User: The target is large ribosomal subunit protein uL10, at a site where leucine-rich helices lie beside charged and polar groups. How does a binder cover the greasy surface while satisfying its polar neighbours?

The target sequence is MPTDAKIRRVDDLKDRLERSSITVAADYTGISVNEMTDLRRRMREAGVDFTVVKNTLTYLASEAAGRPQVREIVQGPTVIAFGYDDPLNVARAISDYIRTTRSALSIRGAVMGDGPVLPPGDVTRMASLPPKPQLVATLLGQLQSPLQRLLGVLNGPLRNLDGVLQARIRQMESPEPSE

The starting minibinder, of 72 residues, is MRSPRERREMFETREKMLSALEEALRTRDPREARRARDYAAYLANRFGEEDPQAGIIAFLTLFLAQEILEES

In silico complex, binder last:
Amino acid sequence: MPTDAKIRRVDDLKDRLERSSITVAADYTGISVNEMTDLRRRMREAGVDFTVVKNTLTYLASEAAGRPQVREIVQGPTVIAFGYDDPLNVARAISDYIRTTRSALSIRGAVMGDGPVLPPGDVTRMASLPPKPQLVATLLGQLQSPLQRLLGVLNGPLRNLDGVLQARIRQMESPEPSE
Amino acid sequence: MRSPRERREMFETREKMLSALEEALRTRDPREARRARDYAAYLANRFGEEDPQAGIIAFLTLFLAQEILEES
Repeated sequence: MPTDAKIRRVDDLKDRLERSSITVAADYTGISVNEMTDLRRRMREAGVDFTVVKNTLTYLASEAAGRPQVREIVQGPTVIAFGYDDPLNVARAISDYIRTTRSALSIRGAVMGDGPVLPPGDVTRMASLPPKPQLVATLLGQLQSPLQRLLGVLNGPLRNLDGVLQARIRQMESPEPSE
Repeated sequence: MRSPRERREMFETREKMLSALEEALRTRDPREARRARDYAAYLANRFGEEDPQAGIIAFLTLFLAQEILEES
């Protein structure tokens, strides 16, 4: 029979998974106590919700959160970084830590919302993307297609598209820490 | 170097991804946002290392599709 503490931990992990925009899992084999302390500090400074997990509790939480694919990236000694706002921030924070400290920390993968697993290589490439304002500008340039000259097609969908993009731009101009 | 078959697959995947994204933006339909996200994840994984532009467009689509899903 699970203890009250295990039940509370599962519920806490479930809540974090449900709220997260990205969940990044990493293997902490070979990480010293001093390195782990420094890692926690750097994640806190980056606004990343970072924790060591027990895998069996995480499996229960991921099933309950409707994110069973999380099990695929939670194997062996595992830390999880939760992001509640900008997924790029989390990917960068972990990747930059590994690169600059030459850490033994090893990314196992990520899950965005209830989406498919992103393998470690994709997480690393995600961390190399330009900042959000530049990404939005790139997308705006991509969506200015020749189809804009076809008034009947462009008026309806482009107004909705423009509204979504404007809302996105406002979010980026007023960055707030994830809660 | 990519084969003609791989270049065709990359193009077709990219077009399906962008089509789904456009529908998701127009209709706010979460099914289309999920389709766009799934194609984007595949495109990034399969072609993103060898074609950085494909990777960039795929991750942009992932971010925007996920924003639609989280705001709805």

Expert: Initially, Ile56, Phe59, Leu60 and Phe63 on binder helix 3 cover nonpolar surface, while Arg37 and Glu49 on helix 2 form salt bridges with target Asp114 and Arg125. All structures and outcomes here are computed, not measured. Each design is compared with the parent, the best one so far.

User: Binder Asn45, on helix 2, only grazes target Pro119, Asp122 and Arg125. What is the expected effect of N45T?

Expert: It is expected to enhance binding, and this design becomes the parent. Thr45 rests on Pro119 and hydrogen-bonds to Asp122, probably because its methyl and hydroxyl groups suit that mixed surface. The binder shifts: its Leu21 and Leu64 reach target Leu139 and Leu161, while its Glu49 stops packing against target Arg125.

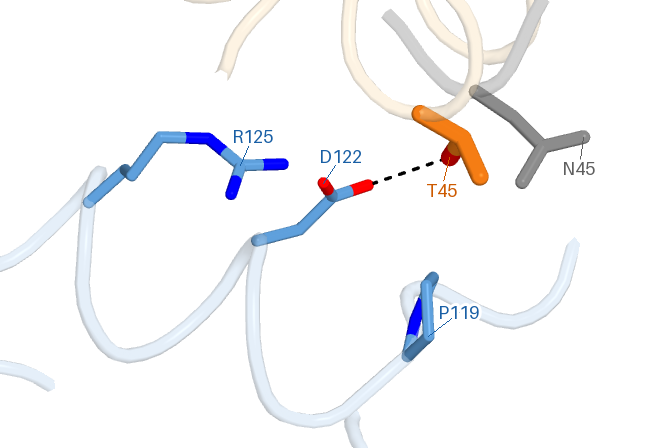
N45T beside target Pro119, Asp122 and Arg125, with the old side chain gray, the new one orange and target residues blue. Here and below, any dashes link polar atoms that lie close in one sampled model; only those that persist from model to model count as bonds in the text.

User: On helix 3, binder Ile56 touches target Leu129, and binder Leu60 touches target Leu135 and Leu139. Would I56E with L60D be a step backward?

Expert: Yes, predicted binding worsens greatly, so the parent stays. No reliable bound arrangement emerges. Burying carboxylates among leucines likely costs too much lost hydration, though neither change can be blamed alone.

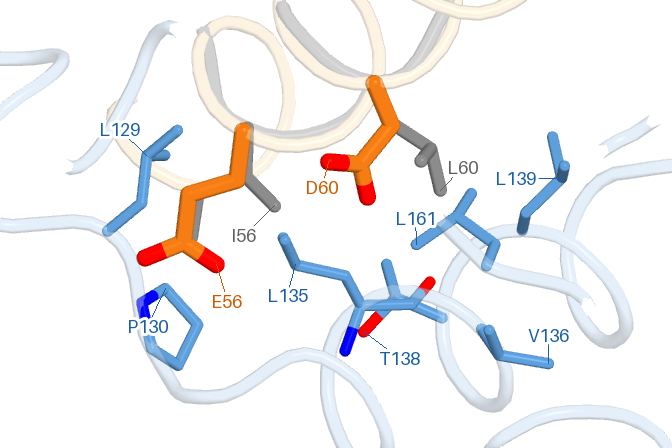
I56E and L60D laid onto the parent's pose, near target Leu129, Leu135 and Leu139.

User: Binder Arg26, on helix 1, skims target Val153, and binder Glu71, on helix 3, skims target Pro157 and Leu158. Would R26I with E71L help or hurt?

Expert: Neither, really, by prediction, and they are not kept. Ile26 meets target Arg149 and Val153, Leu71 meets Pro157, and binder Glu67 reaches Leu158. These contacts may be too peripheral to matter.

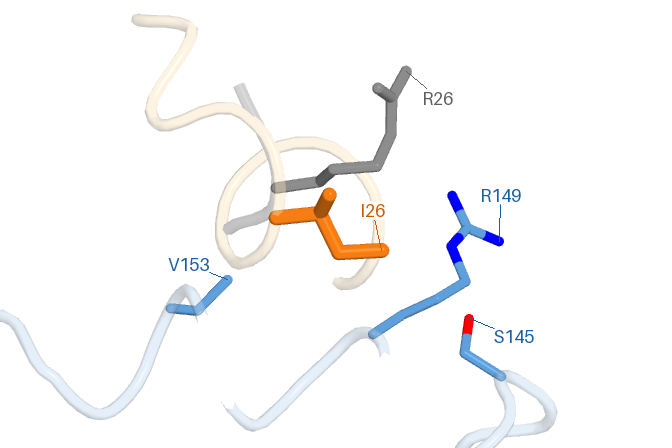
R26I near target Ser145, Arg149 and Val153.

User: Binder Arg14, on helix 1, hydrogen-bonds to target Gln142. After R14I, does binding go down?

Expert: Yes, predicted binding falls sharply, so Arg14 stays. Ile14 finds no lasting partner, the binder moves, and its Leu21 and Leu64 lose target Leu139 and Leu161. Isoleucine's side chain cannot supply the hydrogen bond, which may help position this parent.

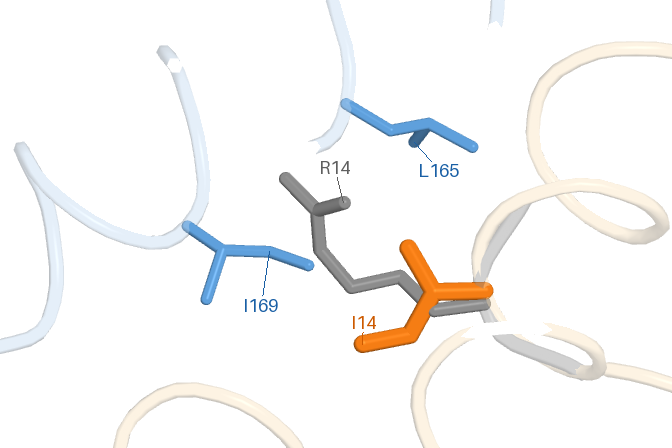
R14I with the parent laid onto the new pose, showing target Leu165 and Ile169.

User: On helix 3, binder Leu62 contacts target Met112 and Leu118, while binder Phe63 covers target Pro87, Leu88, Met112, Met126 and Leu129. What should L62M with F63I do?

Expert: The pair is expected to enhance binding, and both are carried forward. Met62 keeps the same partners, while Ile63 retains only Leu88. In the shifted pose, binder Asp38 meets target Pro116 and binder Glu67 forms a salt bridge with target Lys132, although binder Leu21 and Leu64 lose their contacts. A smaller or more flexible side chain may let the helix settle differently, but the credit cannot be divided.

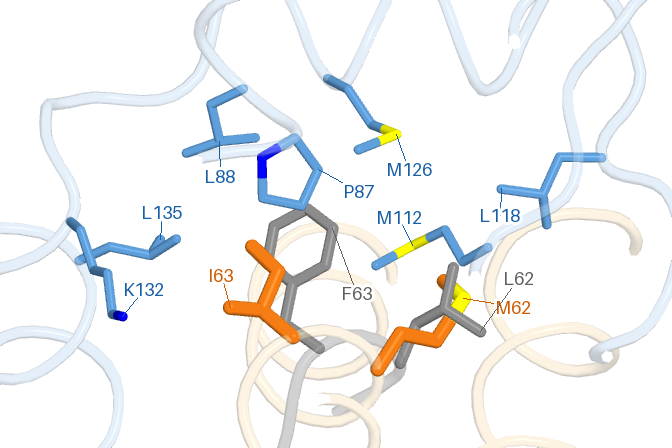
L62M and F63I among target Pro87, Leu88, Met112 and Leu118.

User: Binder Ile56 still lies against target Leu129. Would I56L be a step backward?

Expert: No, the prediction is more like standing still, and the parent stays. The pose adjusts, Leu56 adds target Pro130, Leu135 and Thr138, and binder Arg14 regains its bond to target Gln142. The extra contacts bring no evident benefit.

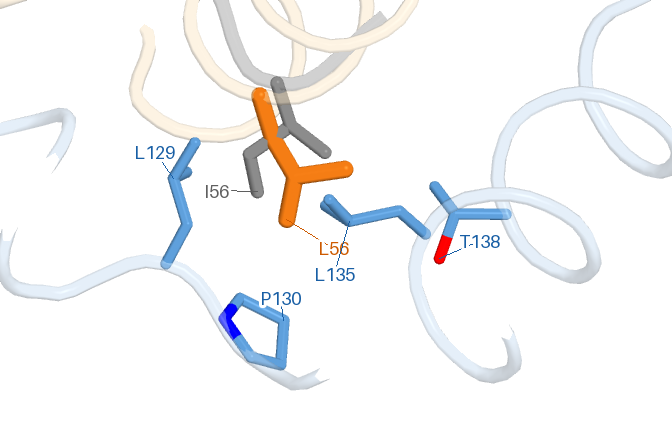
I56L near target Leu129, Pro130, Leu135 and Thr138.

User: Binder Ala44, on helix 2, makes a backbone hydrogen bond to target Arg125. Would A44L help or hurt?

Expert: It is predicted to hurt badly, and is dropped. Leu44 keeps that bond and touches target Asp122, but the binder shifts. Its Leu25 gains target Leu150, while its Asp38 and Thr45 come off target Pro116 and Pro119. The added bulk probably pries helix 2 away from that loop.

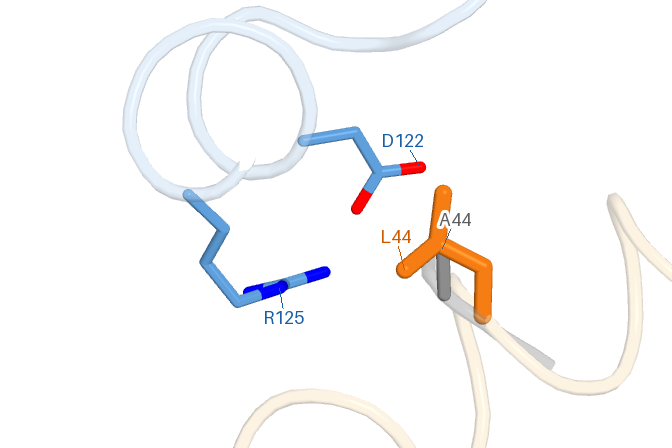
A44L beside target Asp122 and Arg125.

User: Binder Arg34, on helix 2, just brushes target Asp114. Does binding drop after R34K?

Expert: No, modelled binding stays level, and Arg34 remains. Lys34 forms a salt bridge with Asp114, which perhaps adds little because binder Arg37 already pairs with that carboxylate.

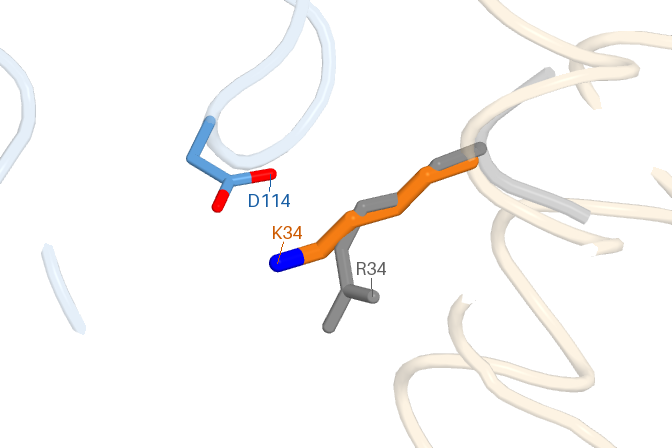
R34K beside target Asp114.

User: In this parent, binder Arg14 has no stable target partner, while binder Arg37 pairs with target Asp114 and lies against Gly115. What is the expected effect of R14M with R37A?

Expert: They are expected to diminish binding severely, and neither is kept. The binder can no longer be placed with confidence. Losing the salt bridge is a plausible cause, but replacing Arg14 is also costly in an earlier design, so either change could contribute.

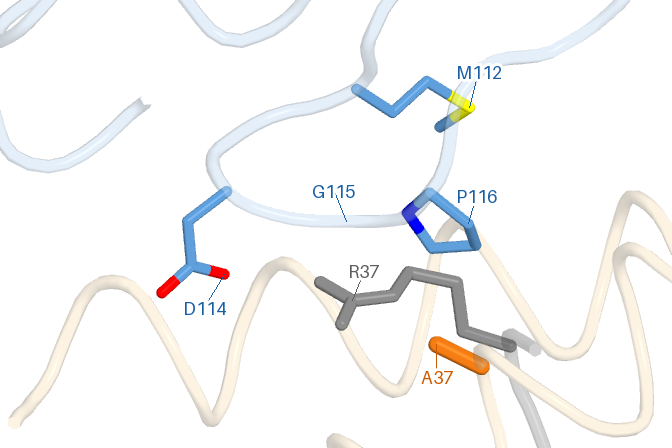
R37A near target Asp114, Gly115 and Pro116.

User: Binder Leu60 sits against target Leu135 and Leu139. Would L60A set the binder back?

Expert: No, it is a predicted step forward, and gives the new parent. Ala60 touches both leucines, and the binder resettles: its Arg14 hydrogen-bonds to target Gln142, its Leu18 packs against that glutamine, and its Leu21 returns to Leu139. A small nonpolar side chain probably lets helix 1 approach more closely.

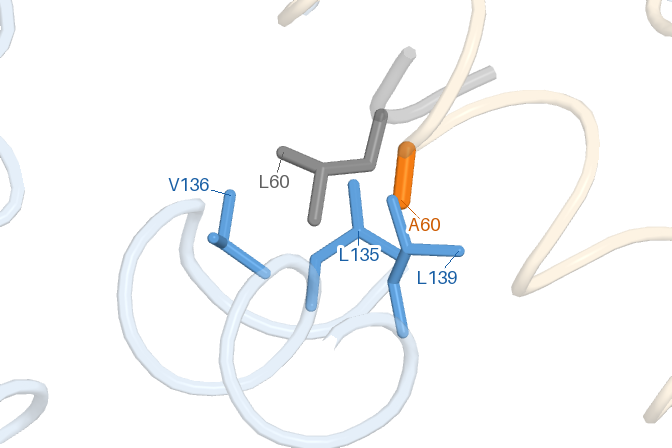
L60A near target Leu135, Val136 and Leu139.

User: Binder Ile56 now touches target Leu135. Would I56L help or hurt in this setting?

Expert: Neither, according to the prediction, so Ile56 stays. Leu56 again contacts target Leu129, Pro130, Leu135 and Thr138. The patch seems to accept either isomer.

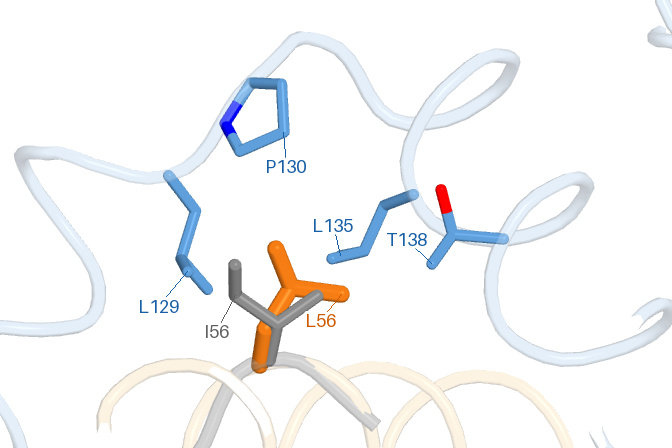
I56L in the Ala60 parent, near target Leu129, Pro130, Leu135 and Thr138.

User: Arg28, in a binder loop, hydrogen-bonds to the backbone of target Val153. After R28G, does binding go down?

Expert: No, it is predicted to stay level, and the parent is retained. Gly28 makes no persistent contact. The lost bond may be worth little because water can replace it.

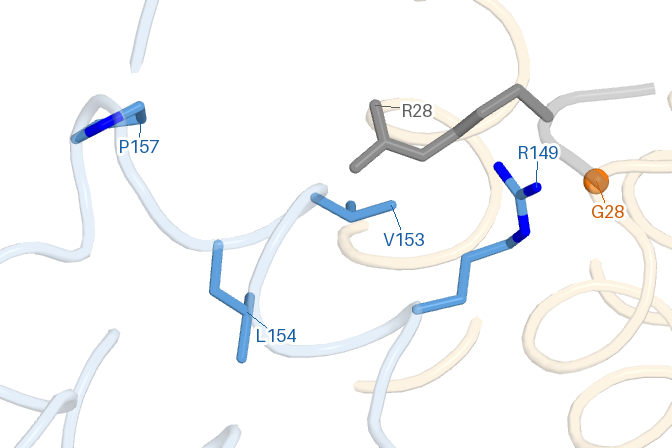
R28G near target Arg149, Val153, Leu154 and Pro157.

User: Binder Leu18, on helix 1, contacts target Gln142 and Leu143, and binder Glu71 rests on target Pro157. What should L18M with E71I do?

Expert: They are expected to have essentially no effect, and are not adopted. Met18 adds target Leu139 to its partners, while Ile71 loses contact. The two effects might cancel, or both might be small.

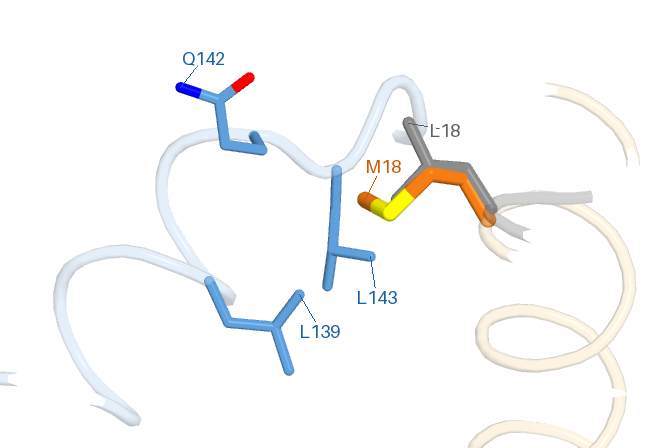
L18M near target Leu139, Gln142 and Leu143.

User: On helix 3, binder Glu67 pairs with target Lys132, and binder Glu71 touches target Pro157. Would E67A with E71N be a step backward?

Expert: No, computed binding stands about still, and the parent stays. Neither new residue holds a target contact. Binder Ile57 reaches target Gln142 and binder Glu70 hydrogen-bonds to target Ser21, while binder Ile56 leaves target Leu135. The salt bridge appears dispensable, or is compensated.

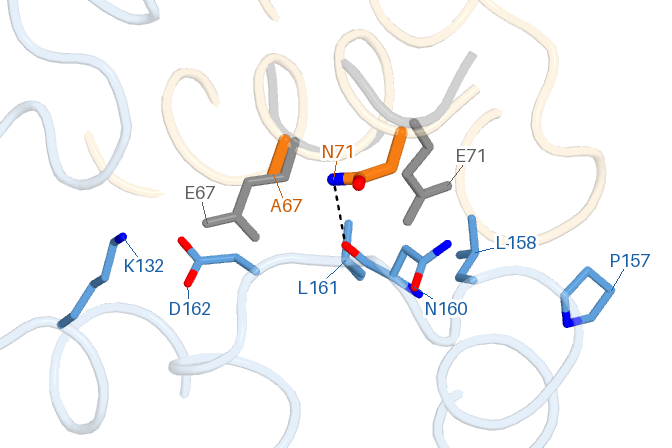
E67A and E71N near target Lys132, Pro157 and Leu158.

User: Binder Met62 lies against target Met112 and Leu118, and binder Ile63 now meets target Pro87, Leu88 and Lys132. Would M62S with I63M help or hurt?

Expert: They hurt predicted binding considerably, and are discarded. Ser62 keeps Met112 but loses Leu118, while Met63 adds target Leu135. Binder Asp38 and Gln66 also lose target Pro116 and Met112. Small, polar serine probably leaves greasy surface uncovered, though its effect is not isolated.

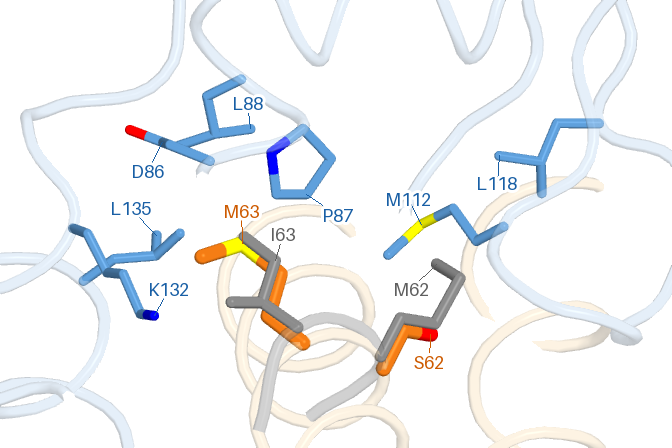
M62S and I63M among target Pro87, Leu88, Met112, Leu118 and Lys132.

User: Binder Gln66, on helix 3, leans on target Met112. Does binding fall after Q66E?

Expert: No, it stays level in the prediction, and Gln66 remains. Glu66 still touches Met112 but sits near the like charge of target Asp114. Binder Glu49 gains target Arg125, while binder Asp38 loses target Pro116. Water or nearby arginines may soften the repulsion.

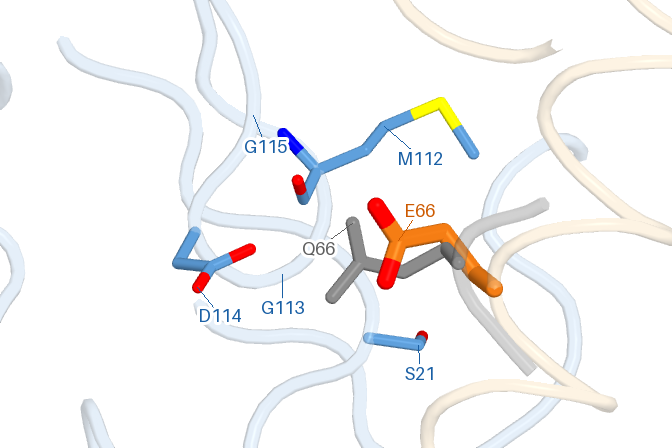
Q66E near target Met112 and Asp114.

User: Which design is best overall, and what does this target want?

Expert: The best combines N45T, L60A, L62M and F63I, and is predicted to bind far better than the start, with a confidently modelled interface.

Its sequence is MRSPRERREMFETREKMLSALEEALRTRDPREARRARDYAAYLATRFGEEDPQAGIIAFATMILAQEILEES

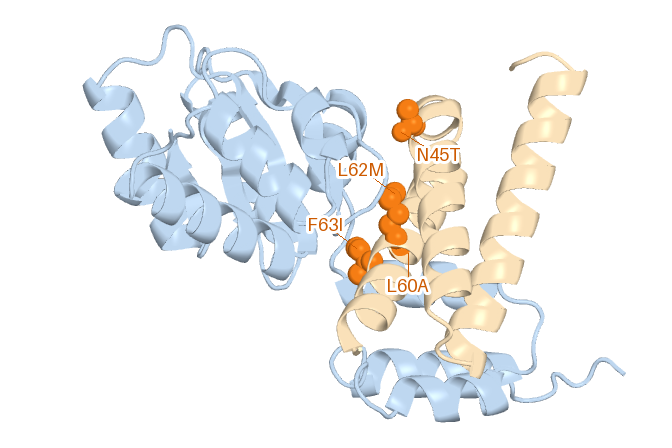
The final complex, with the target pale blue, the binder pale orange and side chains that differ from the start as orange spheres.

The predictions favor a nonpolar face on binder helix 3, where fit seems to matter more than size. That means isoleucine or leucine at 56, a small Ala60 against target Leu135 and Leu139, and Met62 with Ile63 over target Met112, Leu118 and Leu88. Binder Phe59 covers target Met126 and Leu129, although no design tests it.

Around that face, they favor Thr45 on binder helix 2, matched to target Pro119 and Asp122. They also favor keeping binder Arg14 for target Gln142 and, less certainly, binder Arg37 for target Asp114. Leu18 and Leu21 on binder helix 1 extend the nonpolar cover.

They disfavor acids together at binder positions 56 and 60, bulk at 44, isoleucine at 14, removing Arg14 and Arg37 together, and pairing Ser62 with Met63. The changes tried at binder positions 18, 26, 28, 34, 66, 67 and 71 leave predicted binding about level, so an added contact alone is weak evidence of a better design.